Designing a nanobody against ribosomal protein uL24

A methionine lies on an exposed strand of the target, large ribosomal subunit protein uL24, an oily side chain in a site rich in lysine and arginine. Our binder is a nanobody. All structures and binding effects here are computed, not measured, and may be mistaken.

Target sequence: MKSHVKKGDEVEVISGGSKGKRGKVLSVNAKKQQVVVEGARTMKKAIRRSEQNPDGGIVDQDGPIHLSNVKKLG

Starting nanobody: EVQLVESGGGLVQAGGSLRLSCAASGFRIFQGDMYWYRQAPGKEREWVAAIPDYPFDFYADSVKGRFTISRDNSKNTVYLQMNSLKPEDTAVYYCNVFGETPGGSHLSYWGQGTQVTVSS

Computed backbone of the complex, before any changes:
Amino acid sequence: MKSHVKKGDEVEVISGGSKGKRGKVLSVNAKKQQVVVEGARTMKKAIRRSEQNPDGGIVDQDGPIHLSNVKKLG
Amino acid sequence: EVQLVESGGGLVQAGGSLRLSCAASGFRIFQGDMYWYRQAPGKEREWVAAIPDYPFDFYADSVKGRFTISRDNSKNTVYLQMNSLKPEDTAVYYCNVFGETPGGSHLSYWGQGTQVTVSS
């Protein structure tokens, strides 16, 4: 599986709901064709229970978008 | 291949109820955290509810007390029971799985959505 971007690249989102956003690639899964771009898609994530959070909780986290939706800048 | 298929949407009068279903394939829902989102016309997709792999459910403030998320692991299906529906609940409702998967990357999968329309 191939990817036109790698972790650390600056990219622009060129389609989909995050179109127009720019950010750094945080991770790539080339097999699944998904990429996480800082600030491009914020999703909710359930967090592990702990002493500080015995009932768990919900936080914001950058979520993946499809690789075809990004282009490398520069 | 991971697939999520929502069903149960439709037209309902304000004050009514609907139960949405999200049938999953390609993974076992008891191994992941499952979510409902919704998107009204002209608005961004917003989070509605979460059911993680531990016994606490989470809800957006706008639906607390009216909506209940649940799952049936034997049917590999997540539900959203929606009571006391309001016109502002009108949206396409999406099922989502998000989190760690085999392979170590954060992955996300979405269903195609099911339309809920609440008339006054």
């Amino acid at each position: 599986m191939k990817s036109h971007v790698k972790k650390g690249d600056e990219v622009e989102v060129i389609s989909g709901g995050s179109k127009g956003k720019r950010g750094k690639v945080l991770s790539v899964n080339a097999k699944k064709q998904q990429v996480v771009v800082e600030g491009a898609r914020t999703m909710k994530k359930a967090i592990r229970r702990s002493e500080q959070n015995p009932d768990g909780g919900i936080v914001d986290q950058d979520g993946p978008i499809h690789l075809s939706n990004v282009k490398k800048l520069g | 291949e991971v697939q999520l298929v929502e069903s149960g949407g439709g037209l309902v009068q304000a004050g009514g109820s609907l139960r949405l279903s999200c049938a999953a394939s390609g993974f076992r829902i008891f191994q992941g955290d499952m979510y409902w989102y919704r998107q009204a016309p002209g608005k961004e997709r917003e989070w509605v509810a979460a059911i993680p792999d531990y016994p606490f459910d989470f809800y957006a403030d706008s639906v607390k007390g009216r909506f209940t998320i649940s799952r049936d692991n034997s049917k590999n299906t997540v539900y959203l029971q929606m009571n006391s529906l309001k016109p502002e609940d009108t949206a396409v409702y999406y099922c989502n799985v998000f989190g760690e998967t085999p392979g170590g990357s954060h992955l996300s999968y979405w269903g195609q959505g099911t339309q809920v329309t609440v008339s006054s």

Numbering is sequential along each chain, with no antibody scheme. Each step mutates the parent, the best nanobody so far.

We begin in CDR3 with G99D and L107F. Gly99 grazes the target's Lys45, and Leu107 rests against its Asn29, Lys32 and Gln34. Predicted affinity rises, and both mutations are kept. Asp99 still only grazes Lys45 and Phe107 keeps just Lys32, but the binder's Ser105 and His106 gain hydrogen bonds to the target's Asn29 and Gln61, respectively. The loop may be better seated, through either mutation.

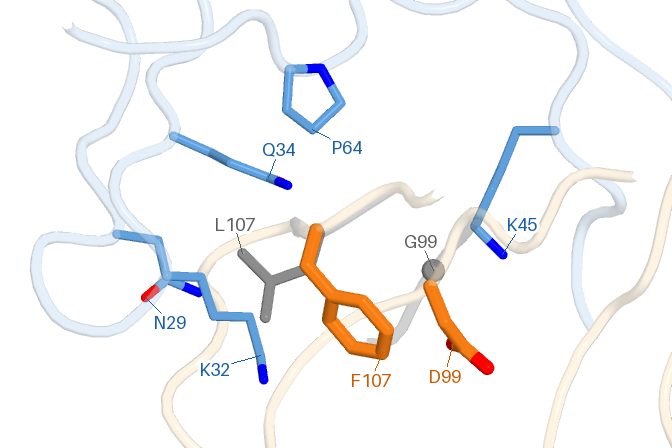
L107F and G99D near Asn29, Lys32, Gln34 and Lys45, with old side chains gray, new ones orange and target residues blue. Only one of the repeated predictions is pictured each time, with dashes for its possible hydrogen bonds; only those that persist from model to model count as bonds in the text.

Next come S105G and Y109G, also in CDR3. Ser105 hydrogen-bonds to the target's Asn29, and Tyr109 leans on its Lys32. The variant scores below the parent. Neither glycine holds a steady contact, and the lost side chains and added flexibility could both contribute.

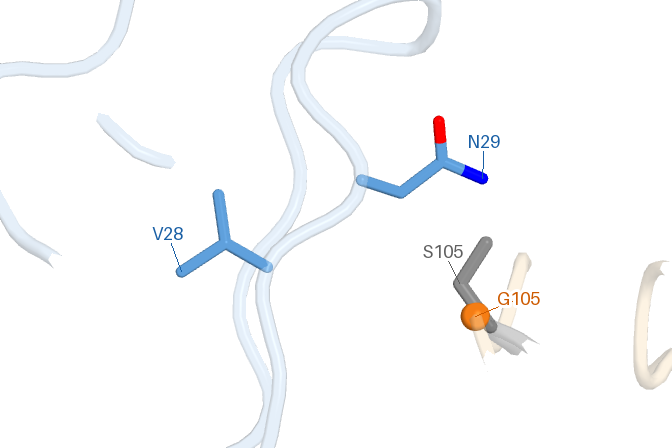
S105G beside the target's Val28 and Asn29.

F98Y and F107Y each add a hydroxyl to a CDR3 ring. Phe98 nestles among the target's Met43, Lys44, Lys45, Gln61, Gly63 and Pro64, while Phe107 touches Lys32. The modelled interface deteriorates sharply. Tyr107 keeps its contact, but Tyr98 retains only Gln61 and Pro64, and the hydrogen bonds from the binder's Ser105 and His106 vanish. Position 98 is the likelier cause, though the pair cannot establish that.

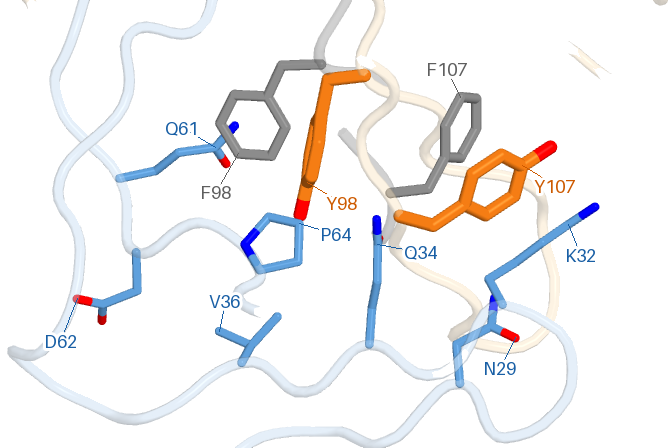
F98Y and F107Y with the target's Lys32, Gln61 and Pro64.

In CDR2 we try A50V and F56L. Ala50 brushes the target's Ile58, and Phe56 lies against its Arg49 and Asp55. This design is predicted to bind much worse. Val50 meets the target's Ala46, Leu56 hardly reaches its partners, and the binder's Tyr54 loses Arg49. The bulkier valine may shift the loop, but its effect is not isolated.

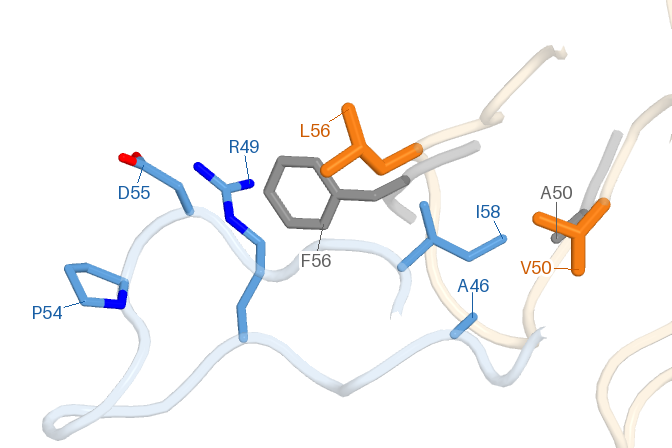
F56L and A50V among the target's Ala46, Arg49, Asp55 and Ile58.

Y35L in CDR1 comes with D53P in CDR2. Tyr35 lies along the target's Lys44 and Lys45 and hydrogen-bonds to the Ala46 backbone, while Asp53 forms a salt bridge with Arg48. Predicted affinity falls steeply. Leu35 keeps only Lys44, and Pro53 makes no lasting contact. Either lost polar interaction could matter, as could proline's constraint on the loop.

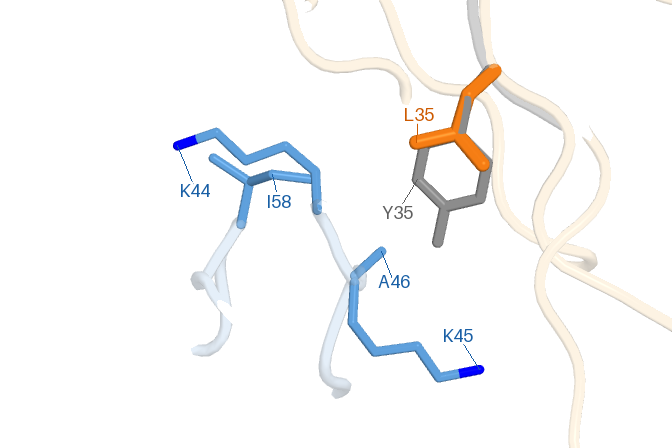
Y35L beside the target's Lys44, Lys45 and Ala46.

F107W enlarges the CDR3 ring that touches the target's Lys32. The modelled interface improves, and Trp107 joins the parent. Its partner is still Lys32, so the contacts do not explain the gain. A broader ring may cover more of the lysine's hydrocarbon chain.

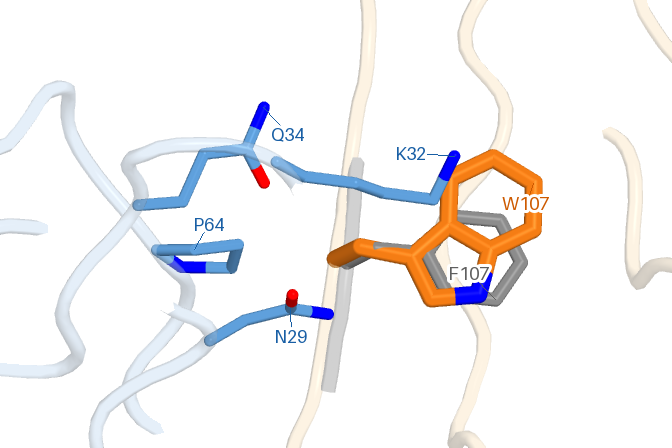
F107W near the target's Lys32 and Gln34.

Now F98Y is made alone, replacing the ring that spans the target from Met43 across to Pro64. It scores far below the parent. Tyr98 again keeps only Gln61 and Pro64, and the binder's His106 loses its hydrogen bond. This snug spot apparently cannot accommodate a hydroxyl, which needs both room and a polar partner.

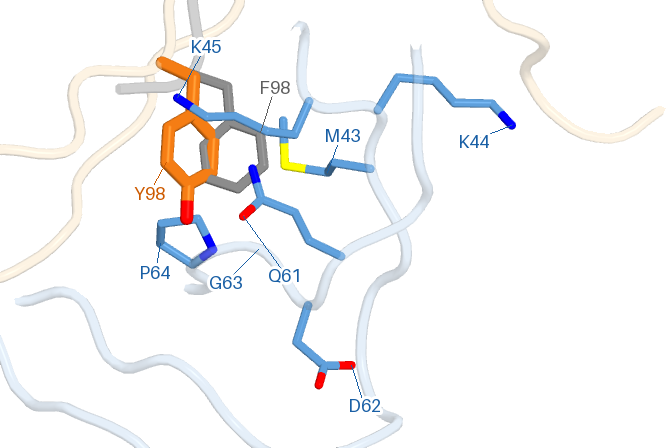
F98Y among the target's Met43, Lys44, Lys45, Gln61 and Pro64.

F56I replaces a CDR2 ring that, in this parent, rests on the target's Asp55. Predicted affinity is essentially unchanged, and the parent stays. Ile56 only skims Arg49 and Asp55, suggesting that the ring contributes little.

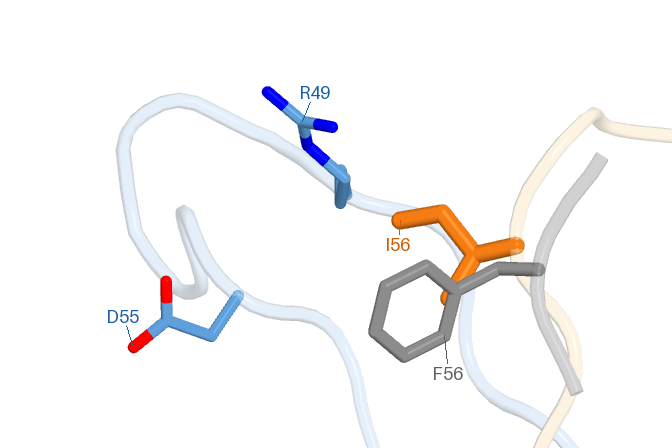
F56I beside the target's Arg49 and Asp55.

Back in CDR3 are S108F and Y109L. Ser108 touches the target's Pro64 and hydrogen-bonds through its backbone to Gln34, while Tyr109 contacts Lys32. The pair is expected to hurt badly. Phe108 lies on Gly63 and Pro64 without that hydrogen bond, Leu109 has no steady partner, and the binder's Phe98 loses Gly63. The new ring may crowd Phe98, although losing Tyr109 could also matter.

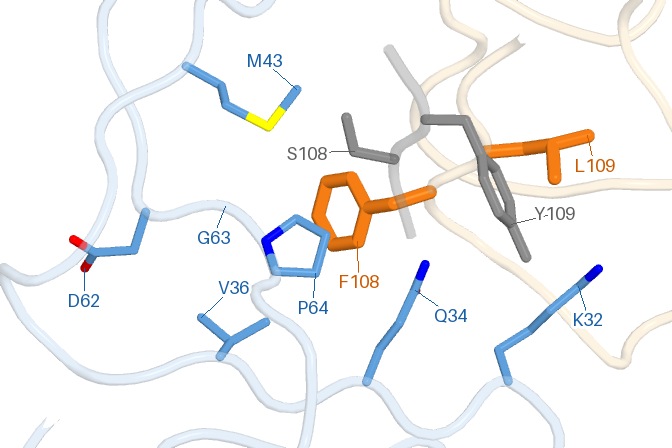
S108F and Y109L near the target's Lys32, Gln34, Gly63 and Pro64.

Y54D puts an acid in CDR2, where Tyr54 hydrogen-bonds to the target's Ile47 backbone and leans on Arg49. The variant is predicted to bind worse. Asp54 loses both interactions and merely grazes Arg48. Even beside arginines, a negative charge seems a poor substitute for tyrosine's reach and flat surface.

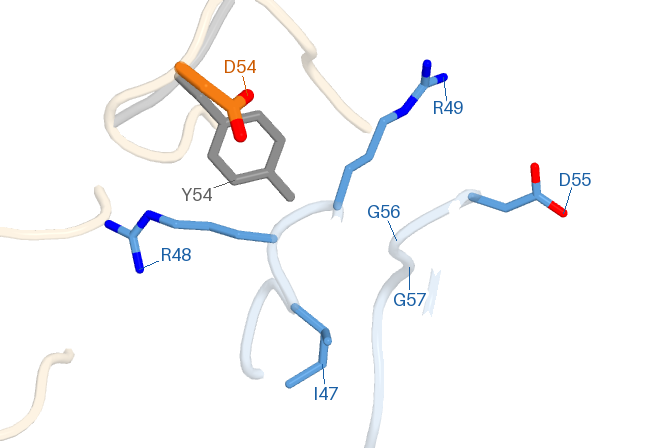
Y54D with the target's Ile47, Arg48 and Arg49.

Y35F is then paired with D53P, altering the tyrosine that holds the target's Lys44, Lys45 and Ala46 backbone and the aspartate that bridges to Arg48. The result scores well below the parent. Phe35 keeps only Lys44, Pro53 is disengaged, and the binder's Asp33 loses a salt bridge to Lys45. A ring at 35 does not rescue the pair, but the proline obscures what the hydroxyl is worth.

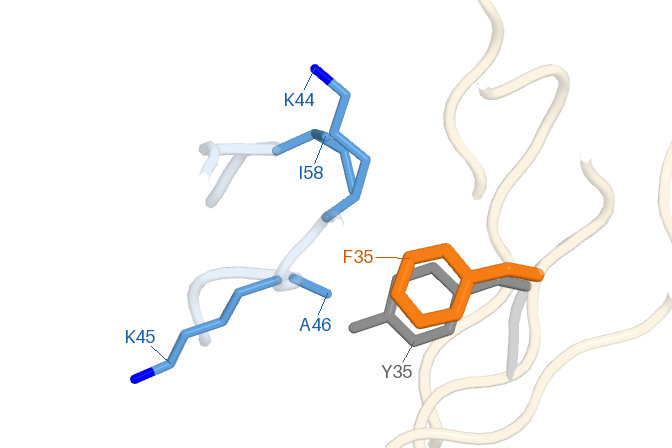
Y35F beside the target's Lys44, Lys45 and Ala46.

D33S in CDR1 accompanies P55H and F56H in CDR2. Asp33 pairs with the target's Lys45, Pro55 brushes Arg49, and Phe56 touches Asp55. The modelled interface holds about level, and the parent is retained. Ser33 just reaches the target's Ala46, while the histidines preserve the old contacts. The Asp33 salt bridge looks dispensable, perhaps because water competes for it.

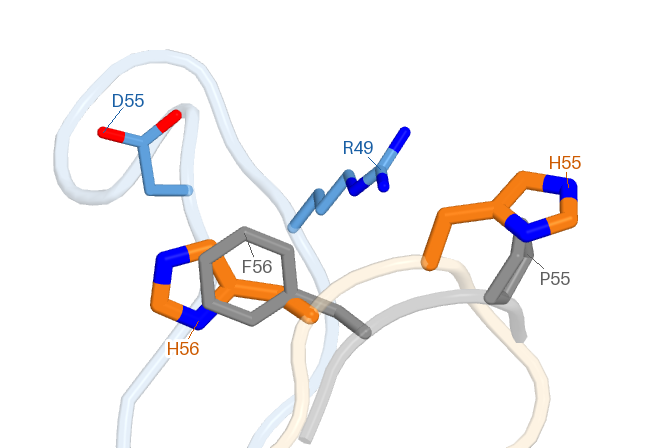
F56H and P55H near the target's Arg49 and Asp55.

We combine Y35L with W107Y. Tyr35 contacts the target's Lys44, Lys45 and Ala46 backbone, and Trp107 covers Lys32. Predicted affinity falls a long way. Tyr107 still touches Lys32, but Leu35 again keeps only Lys44. With the binder's Asp53 intact this time, suspicion of position 35 grows, though the smaller ring at 107 may share the cost.

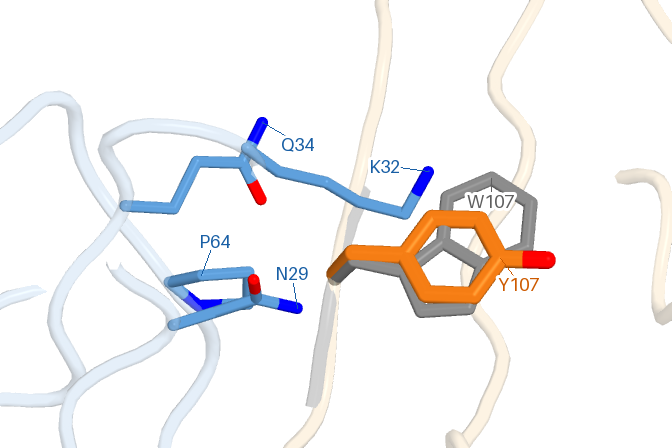
W107Y near the target's Lys32 and Gln34.

F98Q and H106Y change the CDR3 ring seated between the target's Met43 and Pro64 and the histidine that hydrogen-bonds to its Gln61. The modelled interface deteriorates greatly. Gln98 touches Met43 and bonds to the Lys44 backbone, while Tyr106 leaves Gln61 for Gly63 and Pro64. This rearrangement probably cannot replace the close fit of the original pair.

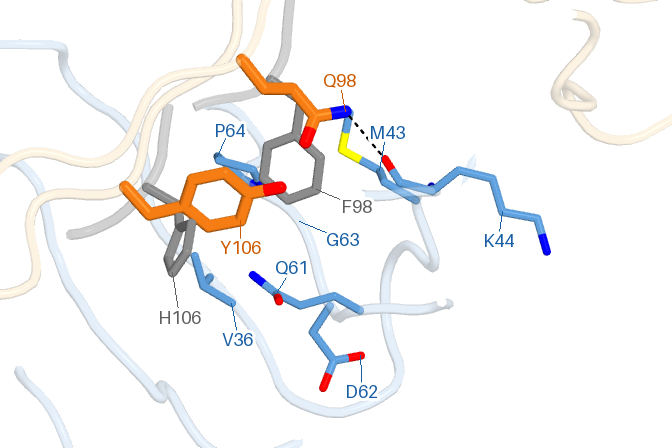
H106Y and F98Q among the target's Met43, Lys44, Gln61, Gly63 and Pro64.

D33Y, F56I and S105I touch each of the CDRs. Asp33 bridges to the target's Lys45, Phe56 rests on Asp55, and Ser105 now only skims Ser27, Val28 and Asn29. The design scores above the parent and replaces it. Tyr33 lies on the target's Ala46 and hydrogen-bonds to Arg48, Ile56 touches Asp55, and Ile105 settles against Asn29. Since F56I alone was neutral, the gain probably comes from the added packing at 33, 105 or both.

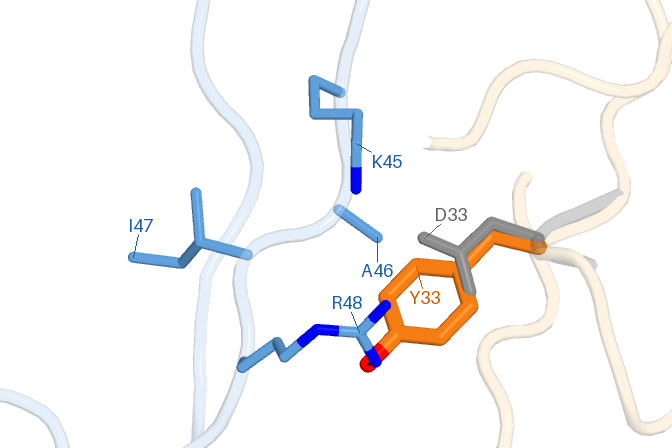
D33Y beside the target's Lys45, Ala46 and Arg48.

Consider P55R in CDR2 with F98L and D99K in CDR3. Pro55 brushes the target's Arg49, Phe98 fills its place beside Met43, and Asp99 now forms a salt bridge with Arg48. The variant is predicted to bind far worse. No reliable binding arrangement emerges, so its contacts cannot be read. Added positive charge near target arginines and loss of the ring are both plausible causes.

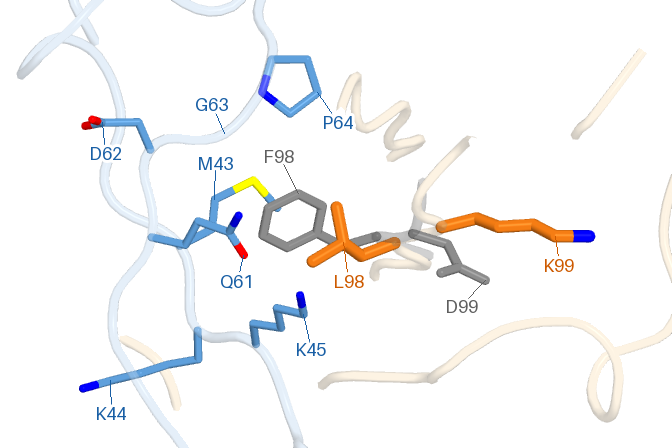
F98L and D99K with the target's Met43, Lys44, Lys45 and Pro64.

The best design overall carries D33Y, F56I, G99D, S105I and L107W. It is predicted to bind far better than the start, with a confidently modelled interface.

Final nanobody: EVQLVESGGGLVQAGGSLRLSCAASGFRIFQGYMYWYRQAPGKEREWVAAIPDYPIDFYADSVKGRFTISRDNSKNTVYLQMNSLKPEDTAVYYCNVFDETPGGIHWSYWGQGTQVTVSS

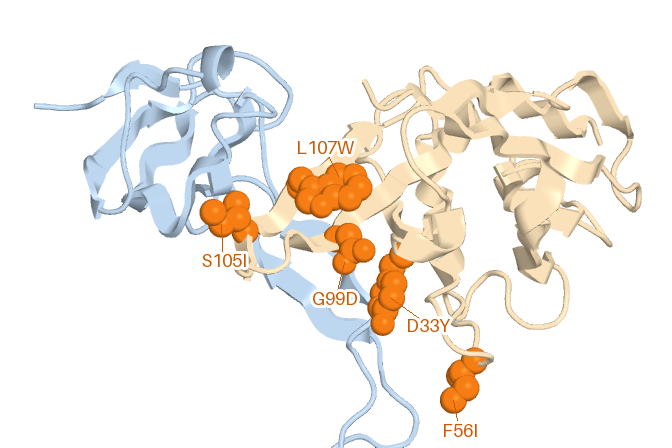
The final complex, with the target pale blue, the binder pale orange and side chains that differ from the start as orange spheres.

The predictions favor a binder that grips the target's stretch from Met43 to Arg49. Phenylalanine suits binder position 98, between Met43 and Pro64, and even an added hydroxyl is disfavored there. Tyrosines at 35 and 54 combine packing with hydrogen bonds to the target's backbone. The framework's Tyr37, Trp47 and Trp110 and CDR2's Pro52 and Phe58 add contacts but were never varied.

Tryptophan is favored at 107, against the target's Lys32, while position 56 tolerates varied side chains. Evidence from combined mutations also supports Tyr33 and aspartates at 53 and 99 around the target's Arg48, along with the binder's Ile105, His106 and Tyr109. The same kind of evidence cautions against bulk at 50 or 108, proline at 53, glycines at 105 and 109, and positive charge facing the arginines. Acids need a well-placed partner even on this basic surface, and replacing Tyr54 with one is expected to hurt.